Shaping a small binder for a CHAP domain

The target is a CHAP domain-containing protein from Bacillota. The site is made mostly of loops, which offer aromatic and aliphatic side chains, several positive charges and exposed backbone. Every effect on binding described here, like every structure, comes from calculation rather than experiment.

Target sequence: MYYSGNILVIEIAKNEIGNKGGEKYWRWYGFNQRVNWCAIFLSWCANESGTINDTIPRFSLCTDGVKWYKDHSKWKNKSYIPQTGDIIFFDWNGDGHVQHVGIVEKVENDKVYTIEGNSKDEVRNKNYSLTNKSIYGYGSVN

Starting binder, 80 residues: MAEYTDDMSDEESDEFFRREVLENAKEGVKVLKEKENPTKEELKLAARQLLVALGDAAPEDPEERKELKAWAEEQLEKAQ

A model of the two together, with the target as the first chain:
């Protein structure tokens, strides 16, 4: 109960803010060169917190993450207001192709605050309007 | 896109890195296609790296994306 809802995952991710290149994460995952590492980062954080494949899947492709949450009846469309620990997915081009993923730190003043790997090749804390058109949907922690 | 600079917007920087990852993955595949006897493990790793690269970036040529994806999926199915 104390660590349910991905709270420890968020604390792990916060400690990584500022790390660049993602080598710790994508090499852990099994790659030998830099890849797009947003999904891998979340998998790494879940592994460090002991919740991998429980609340966050082991995944390297955002589409696999979306499928996992749908298969577990935890997928929420973009109109859902997320909670701390939910997983946020993005479609930058608006073409139905999910491209990026992060974890929700908080929702405040109509903005969602995130921690993301592979944002400018770095772990970054960002925020978006809840109505940002690039938001694809959410994987609910609950 | 030329070279990375620190004064790029978030969008410009993210696009630069996505394209760099894609080009590196394509070069890895090219090297293996020219190799006389690549191992199944080499091919599978290159395929996985290429699929991750294609997940966030498309080549400008949509036929190239289709061809790269098909090659990668074939390598992963051969391991079954």
């Amino acid at each position: 109960m104390y660590y349910s809802g991905n709270i420890l995952v968020i604390e792990i991710a916060k400690n990584e803010i500022g790390n660049k290149g993602g080598e710790k994460y994508w090499r852990w995952y099994g790659f030998n060169q830099r890849v797009n590492w947003c999904a891998i980062f979340l998998s790494w954080c879940a592994n460090e917190s002991g919740t991998i494949n429980d609340t966050i899947p082991r995944f390297s492709l955002c589409t696999d993450g979306v499928k996992w949450y749908k298969d577990h009846s935890k997928w929420k469309n973009k109109s859902y207001i997320p909670q701390t620990g939910d997983i946020i997915f993005f479609d930058w081009n608006g073409d139905g192709h999910v491209q990026h993923v992060g974890i929700v730190e908080k929702v405040e003043n109509d903005k969602v605050y995130t921690i993301e790997g592979n944002s400018k090749d770095e772990v970054r804390n960002k925020n978006y309007s809840l109505t940002n058109k690039s938001i694809y949907g959410y994987g609910s922690v609950n | 896109m030329a070279e990375y600079t620190d004064d790029m917007s978030d969008e410009e920087s993210d696009e630069f890195f996505r394209r760099e990852v894609l080009e590196n993955a394509k070069e890895g595949v090219k090297v293996l296609k020219e190799k006389e006897n690549p191992t199944k493990e080499e091919l599978k790793l290159a395929a996985r790296q290429l699929l991750v690269a294609l997940g966030d970036a498309a080549p400008e040529d949509p036929e190239e994306r289709k061809e790269l994806k098909a090659w990668a999926e074939e390598q992963l199915e051969k391991a079954q």

Two binder helices meet the site. On the first, Asp10, Ser13, Asp14 and Phe17 gather around the target's Lys120, while Glu20 pairs with the target's Arg34. On the second, Leu45, Arg48, Gln49 and Val52 lie against the target's Phe31. Each candidate is made from, and compared with, the best design so far, called the baseline.

The first candidate, Arg65Lys, leaves predicted binding about the same. This position on the binder's third helix makes no lasting contact with the target as either residue. Some contacts elsewhere drop out without evident cost, and the starting design remains the baseline.

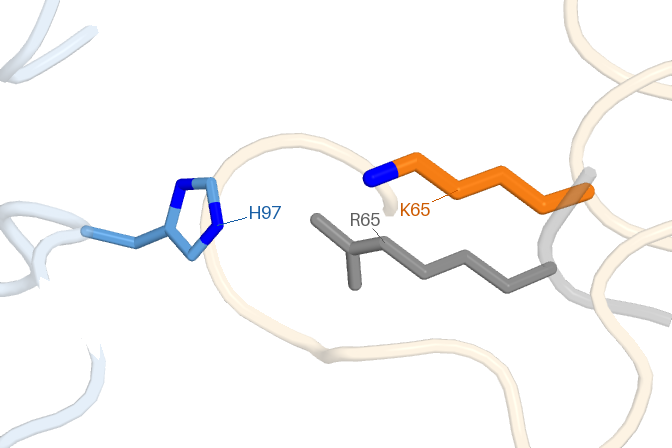
Arg65Lys, with the old side chain in gray, the new one in orange and the target's His97 in blue. Dashes in these pictures mark polar contacts in a single prediction; the text follows the consensus of the predictions, so the two can differ.

With Asp56Asn, the modelled interaction gets stronger. On the second helix, aspartate hydrogen bonds to the target's Asn36. Asparagine still rests against that residue but bonds to the backbone of the target's Ser60 and Cys62. Its amide can donate hydrogen bonds, which a carboxylate cannot, and that probably suits the exposed backbone. This becomes the baseline.

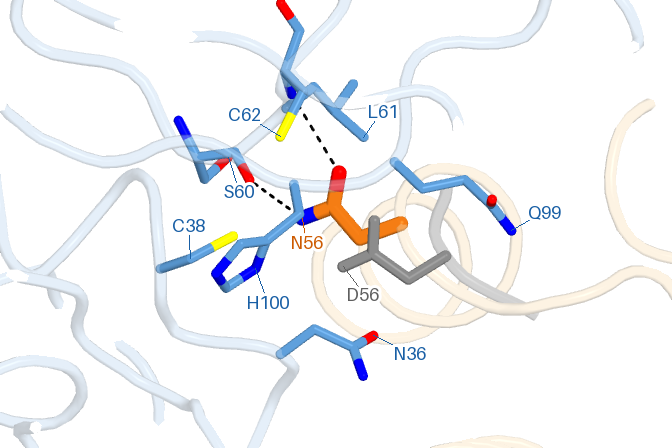
Asp56Asn among the target's Asn36, Ser60, Leu61 and Cys62.

Phe17Arg together with Arg48Val is predicted to impair binding. Valine keeps the contact with the target's Phe31, and Arg17 still lies against the target's Lys120 and Asp121. However, it also brings a positive charge close to the target's Arg34. Repulsion is plausible, though the two replacements are not tested separately.

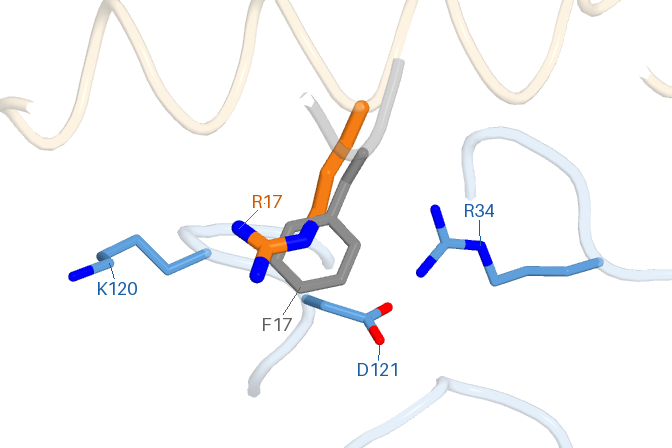
Phe17Arg beside the target's Arg34, Lys120 and Asp121.

The combination of Phe17Tyr, Glu20Ser and Gln49Met is strongly disfavored by the calculation. No reliable bound arrangement emerges, so the new contacts are unknown. Serine cannot keep Glu20's salt bridge to the target's Arg34, and methionine lacks the amide that Gln49 uses to bond to the target's Asn32. Either loss could contribute.

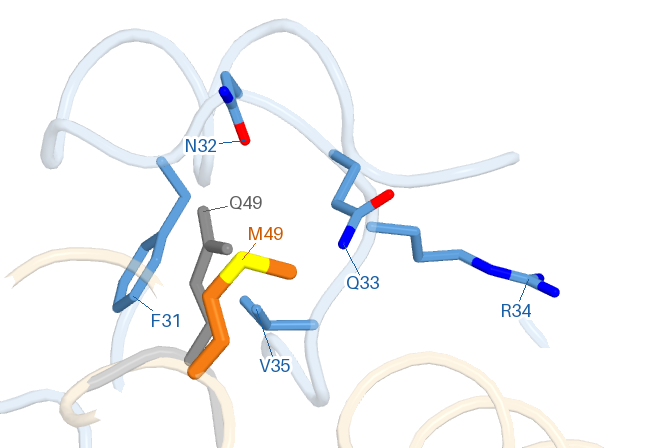
Gln49Met with the target's loop from Phe31 to Val35.

Asn24His with Asn56Asp is expected to hurt. Binder position 24 only grazes the target's Gln33, before and after. Restoring aspartate at 56 trades the bonds to the backbone of the target's Ser60 and Cys62 for one to its Asn36. Since this undoes the earlier gain, it is the likelier cause.

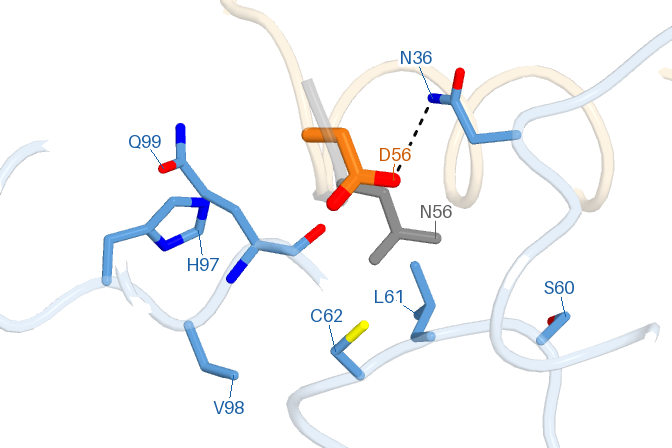
Asn56Asp near the target's Asn36, Ser60, Leu61 and Cys62.

Ala58Pro, in the loop after the binder's second helix, is expected to reduce affinity. Alanine brushes the target's Gln99, whereas proline finds no steady partner. The binder's Asp14 also loses its bond to the backbone of the target's Lys120, so the stiffer loop may shift how the whole binder sits.

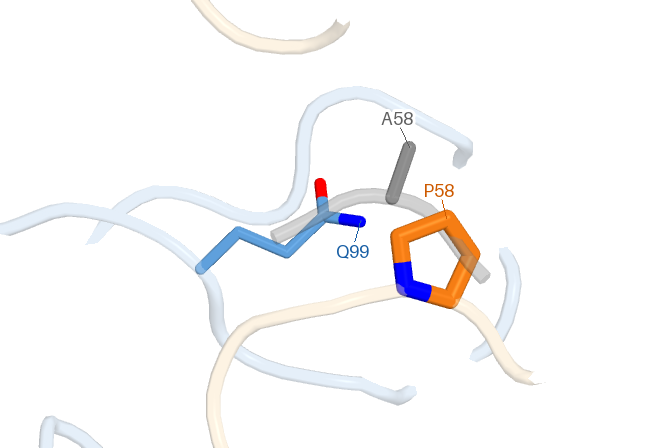
Ala58Pro and the target's Gln99.

Pairing Ser13Ala with Lys66Glu is predicted to improve binding. Alanine touches the target's Lys120 just as serine does, and position 66, on the binder's third helix, stays out of contact. The contacts do not explain the gain, although alanine's preference for helices or a more negative binder facing a positive site might. Both replacements enter the baseline.

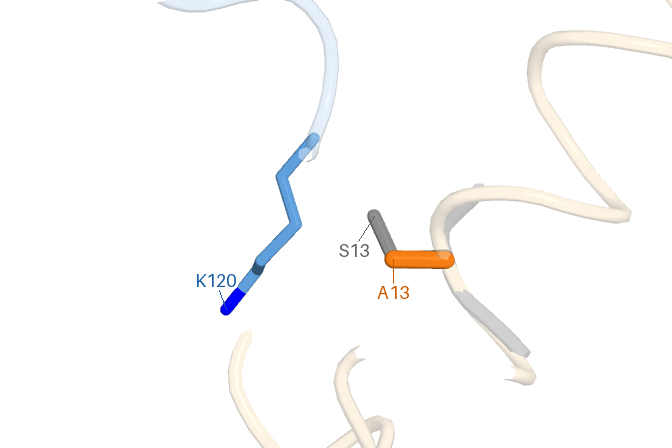
Ser13Ala next to the target's Lys120.

Val21Pro makes little difference to the modelled interaction. Proline keeps valine's contacts with the target's Val35 and Asn36 and adds Arg34, while the backbone of binder residues 17 and 18 gains bonds to that same loop. Losses on the second helix, including Val52's contact with the target's Leu61, may offset this. The baseline keeps valine.

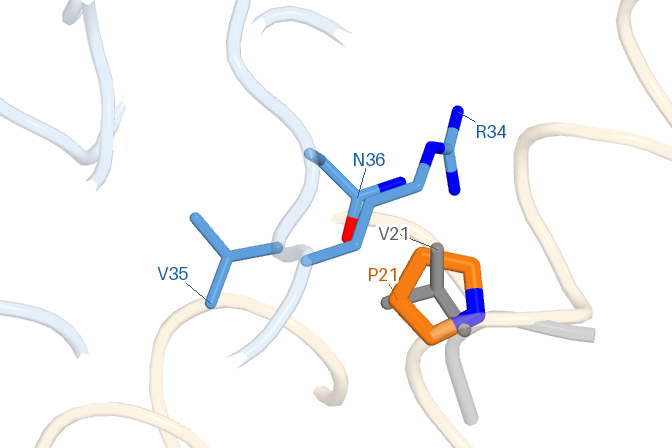
Val21Pro against the target's Arg34, Val35 and Asn36.

When Asp14Glu and Leu45Gln come together, the modelled interaction gets much weaker. Glutamate preserves the bond to the backbone of the target's Lys120. Glutamine, however, gives up leucine's packing against the target's Phe31 and Asn32 for a backbone bond at Gly30, and the binder's Gln49 loses its bond to the Asn32 backbone. Lost nonpolar contact is a reasonable suspect, though it is not isolated.

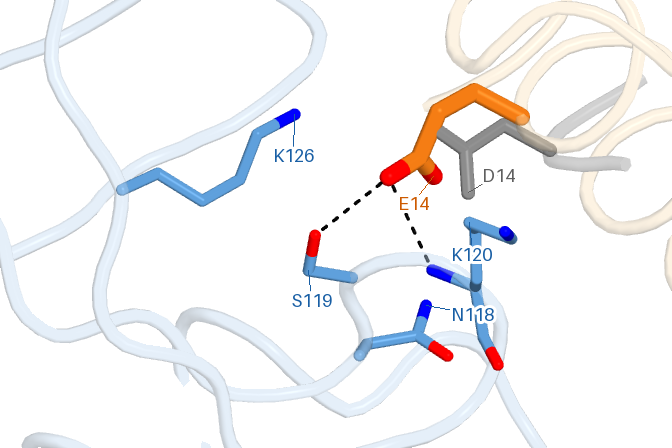
Asp14Glu with the target's Asn118, Ser119, Lys120 and Lys126.

The calculation disfavors Asp14His combined with Asn24Ser. Histidine leaves the backbone of the target's Lys120 to touch and hydrogen bond with its Trp92. Serine bonds to the target's Gln33, which binder residue 24 reaches through its backbone in the baseline. The new contacts apparently do not repay those given up.

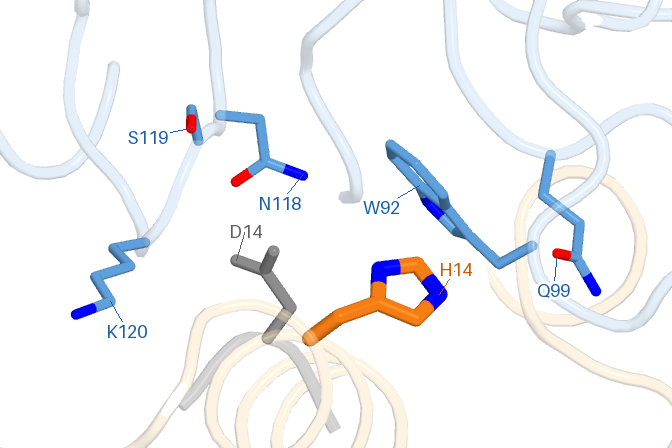
Asp14His among the target's Trp92, Asn118, Ser119 and Lys120.

Ala58Pro, now on the baseline carrying Ala13 and Glu66, is again predicted to impair binding. Neither alanine nor proline holds a contact with the target here. The binder's Val52 moves from the target's Leu61 to its Phe31, but that offers no clear explanation.

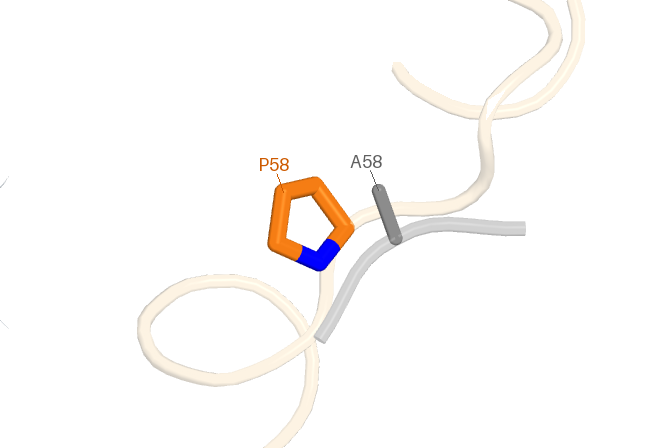
Ala58Pro, with no target residue close enough to be drawn.

Phe17Gln plus Leu45Met is expected to reduce affinity. Methionine retains leucine's contacts and adds the target's Gly30. Glutamine exchanges the ring's packing on the target's Lys120 and Asp121 for hydrogen bonds to its Asn36, Asn118 and Asp121, and the binder's Asp10 loses its salt bridges. Polar groups must shed water to pair up, so the new bonds may be worth less than what they displace.

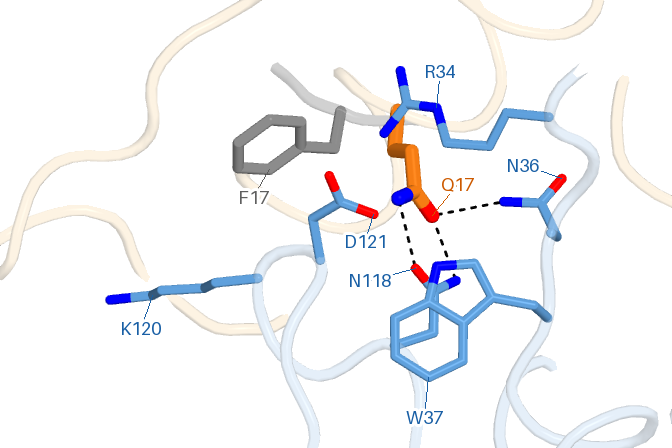
Phe17Gln with the target's Asn36, Asn118, Lys120 and Asp121.

A candidate carrying Val21Pro, Glu34Lys and Ala58Pro is favored by the calculation. Pro21 again adds contact with the target's Arg34, and the nearby binder backbone bonds to the target's Arg34 and Asn36. Pro58 now rests on the target's His97, while the binder's Lys34 has no steady partner. Neither proline helps alone, so they may cooperate or depend on the charge reversal. All three pass into the baseline.

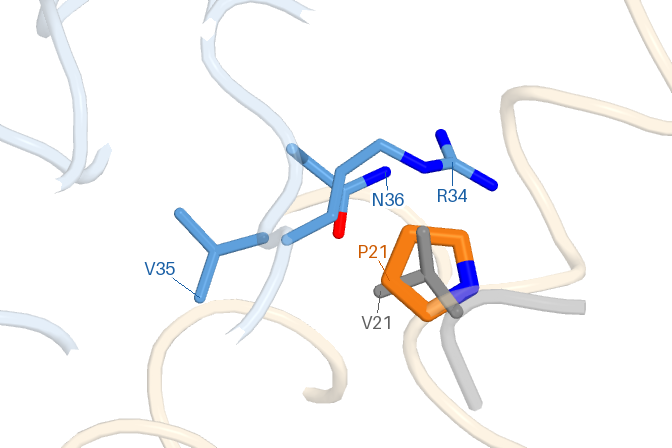
Val21Pro alongside the target's Arg34, Val35 and Asn36.

Gln49Trp, Val52Asn and Gly55Ile together are expected to hurt badly. Tryptophan loses glutamine's bonds to the target's Asn32, and neither it nor Asn52 touches the target's Phe31. Ile55 meets the target's Leu61 but lacks glycine's backbone bond to His97. Although Asn52 finds new hydrogen bonds, the binder's Asn56 loses its own, suggesting disruption along the second helix.

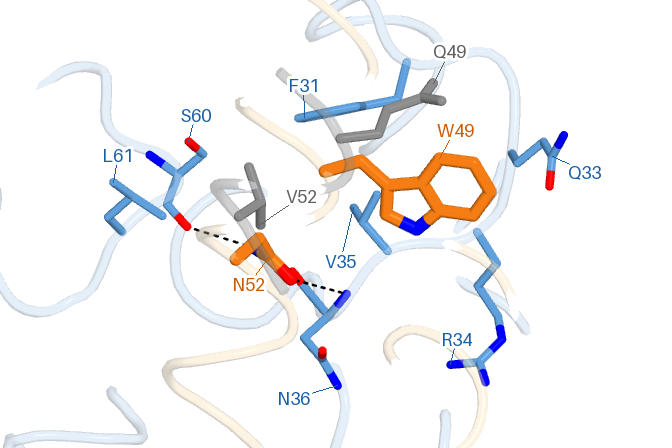
Gln49Trp and Val52Asn with the target's Phe31, Gln33, Val35, Asn36 and Ser60.

Val52Tyr alone makes the modelled interaction much weaker. Tyrosine keeps valine's contacts with the target's Phe31 and Val35, reaches its Ser60 and Leu61, and adds bonds to its backbone. Yet the binder's Leu45 and Gln49 both lose contact with Phe31. The large ring seems to gain its own contacts by pushing its neighbors away.

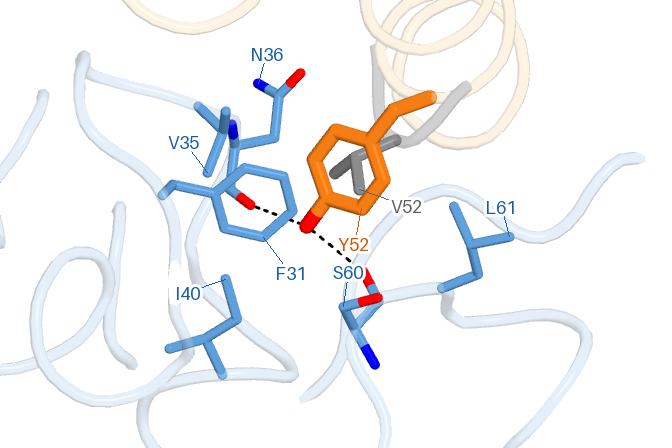
Val52Tyr among the target's Phe31, Val35, Asn36, Ser60 and Leu61.

Ala13Trp, Asp14Gln and Gln49Met are jointly predicted to impair binding severely. The binder cannot be placed with confidence, so there are no new contacts to interpret. The replaced residues engage both the target's Lys120 and its loop around Asn32. Both candidates containing Gln49Met fare this way, but each also carries other changes.

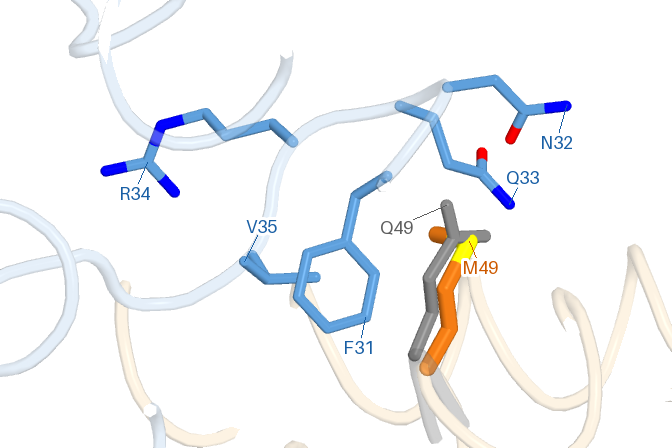
Gln49Met beside the target's Phe31, Asn32, Gln33 and Val35.

Combining Asn24Tyr, Leu45Val and Gln49Ser is expected to reduce affinity sharply. Tyrosine picks up the target's Arg34, which the binder's Phe17 and Pro21 release. Valine loses the target's Phe31 and scarcely reaches Asn32, while serine makes none of glutamine's hydrogen bonds. The shorter side chains probably cannot span the gap to this loop.

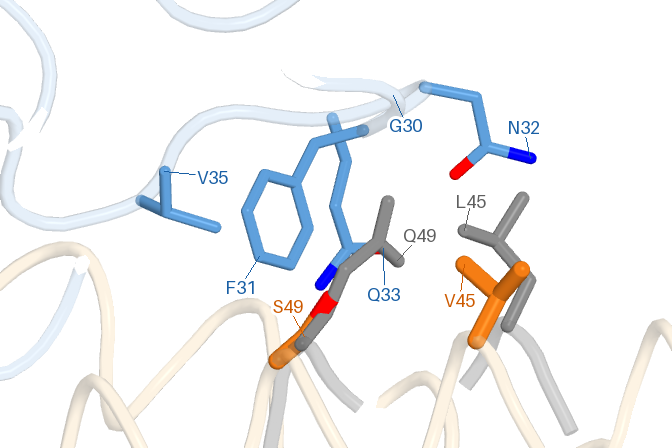
Gln49Ser and Leu45Val with the target's Gly30, Phe31, Asn32, Gln33 and Val35.

Ala13Ser leaves predicted affinity essentially unchanged. Either small side chain sits against the target's Lys120, and the baseline keeps alanine. This hints that Lys66Glu mattered in the earlier paired gain, though the binder has changed since then.

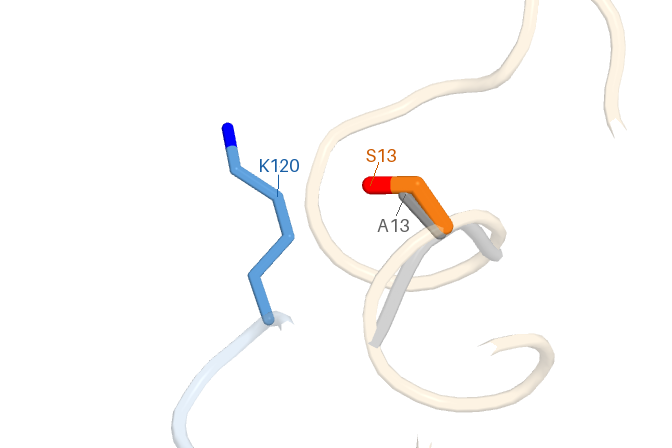
Ala13Ser next to the target's Lys120.

The set of Asp10Met, Leu45Ala and Asn56Asp is heavily disfavored by the calculation. Methionine touches the target's Lys120 and Arg124 but cannot form aspartate's salt bridges. Alanine falls short of the target's Phe31, and Asp56 again forfeits the bonds to the target's Ser60 and Cys62. The binder's Gln49 also loses its bonds to the target's Asn32, so the damage may have several sources.

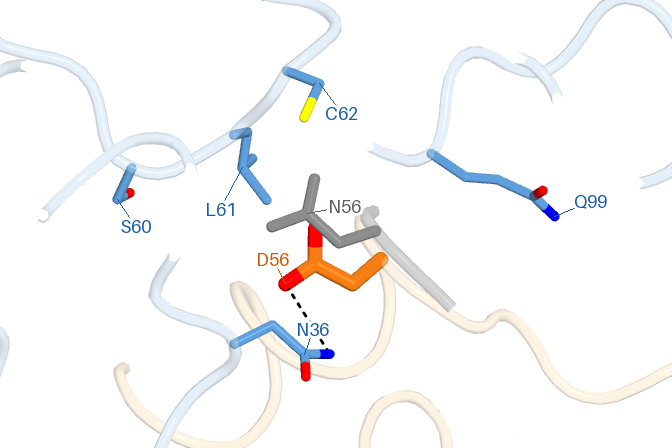
Asn56Asp with the target's Asn36, Ser60, Leu61 and Cys62.

The best design overall carries Ser13Ala, Val21Pro, Glu34Lys, Asp56Asn, Ala58Pro and Lys66Glu. It is predicted to bind far better than the starting design, and its interface is modelled with confidence.

Final sequence: MAEYTDDMSDEEADEFFRREPLENAKEGVKVLKKKENPTKEELKLAARQLLVALGNAPPEDPEEREELKAWAEEQLEKAQ

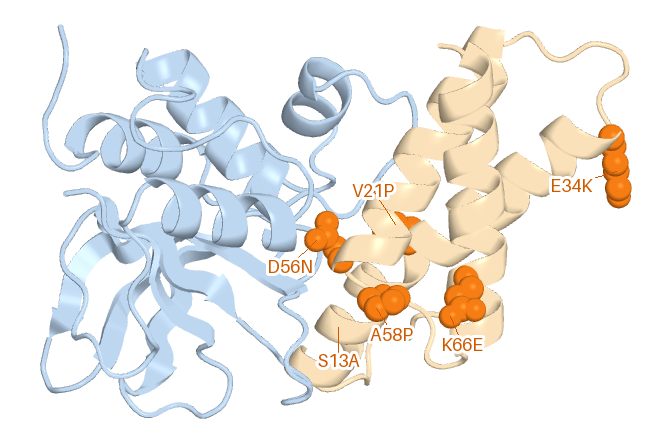
The final complex, with the target in pale blue, the binder in pale orange and the side chains that differ from the start as orange spheres.

The predictions favor a binder whose second helix fits closely around the target's Phe31. That means a nonpolar side chain with leucine's reach at 45, glutamine at 49 to bond with the target's Asn32, and a compact valine at 52. The clearest single gain is asparagine over aspartate at 56, facing the backbone of the target's Ser60 and Cys62.

On the first helix, the favored pattern is acidic residues at 10 and 20 opposite the target's Lys120, Arg124 and Arg34, with a small residue at 13, aspartate at 14 and phenylalanine at 17 around Lys120. Most of these preferences, like those at 45 and 49, are inferred from combined replacements. Prolines at 21 and 58 are favored only in the candidate that has both, along with the binder's Lys34.

The calculations argue against a bulky ring at 52, short or polar residues at 45, giving up the amide at 49 or 56, and a positive charge at 17. Extra hydrogen bonds are not expected to help when they cost the packing around them.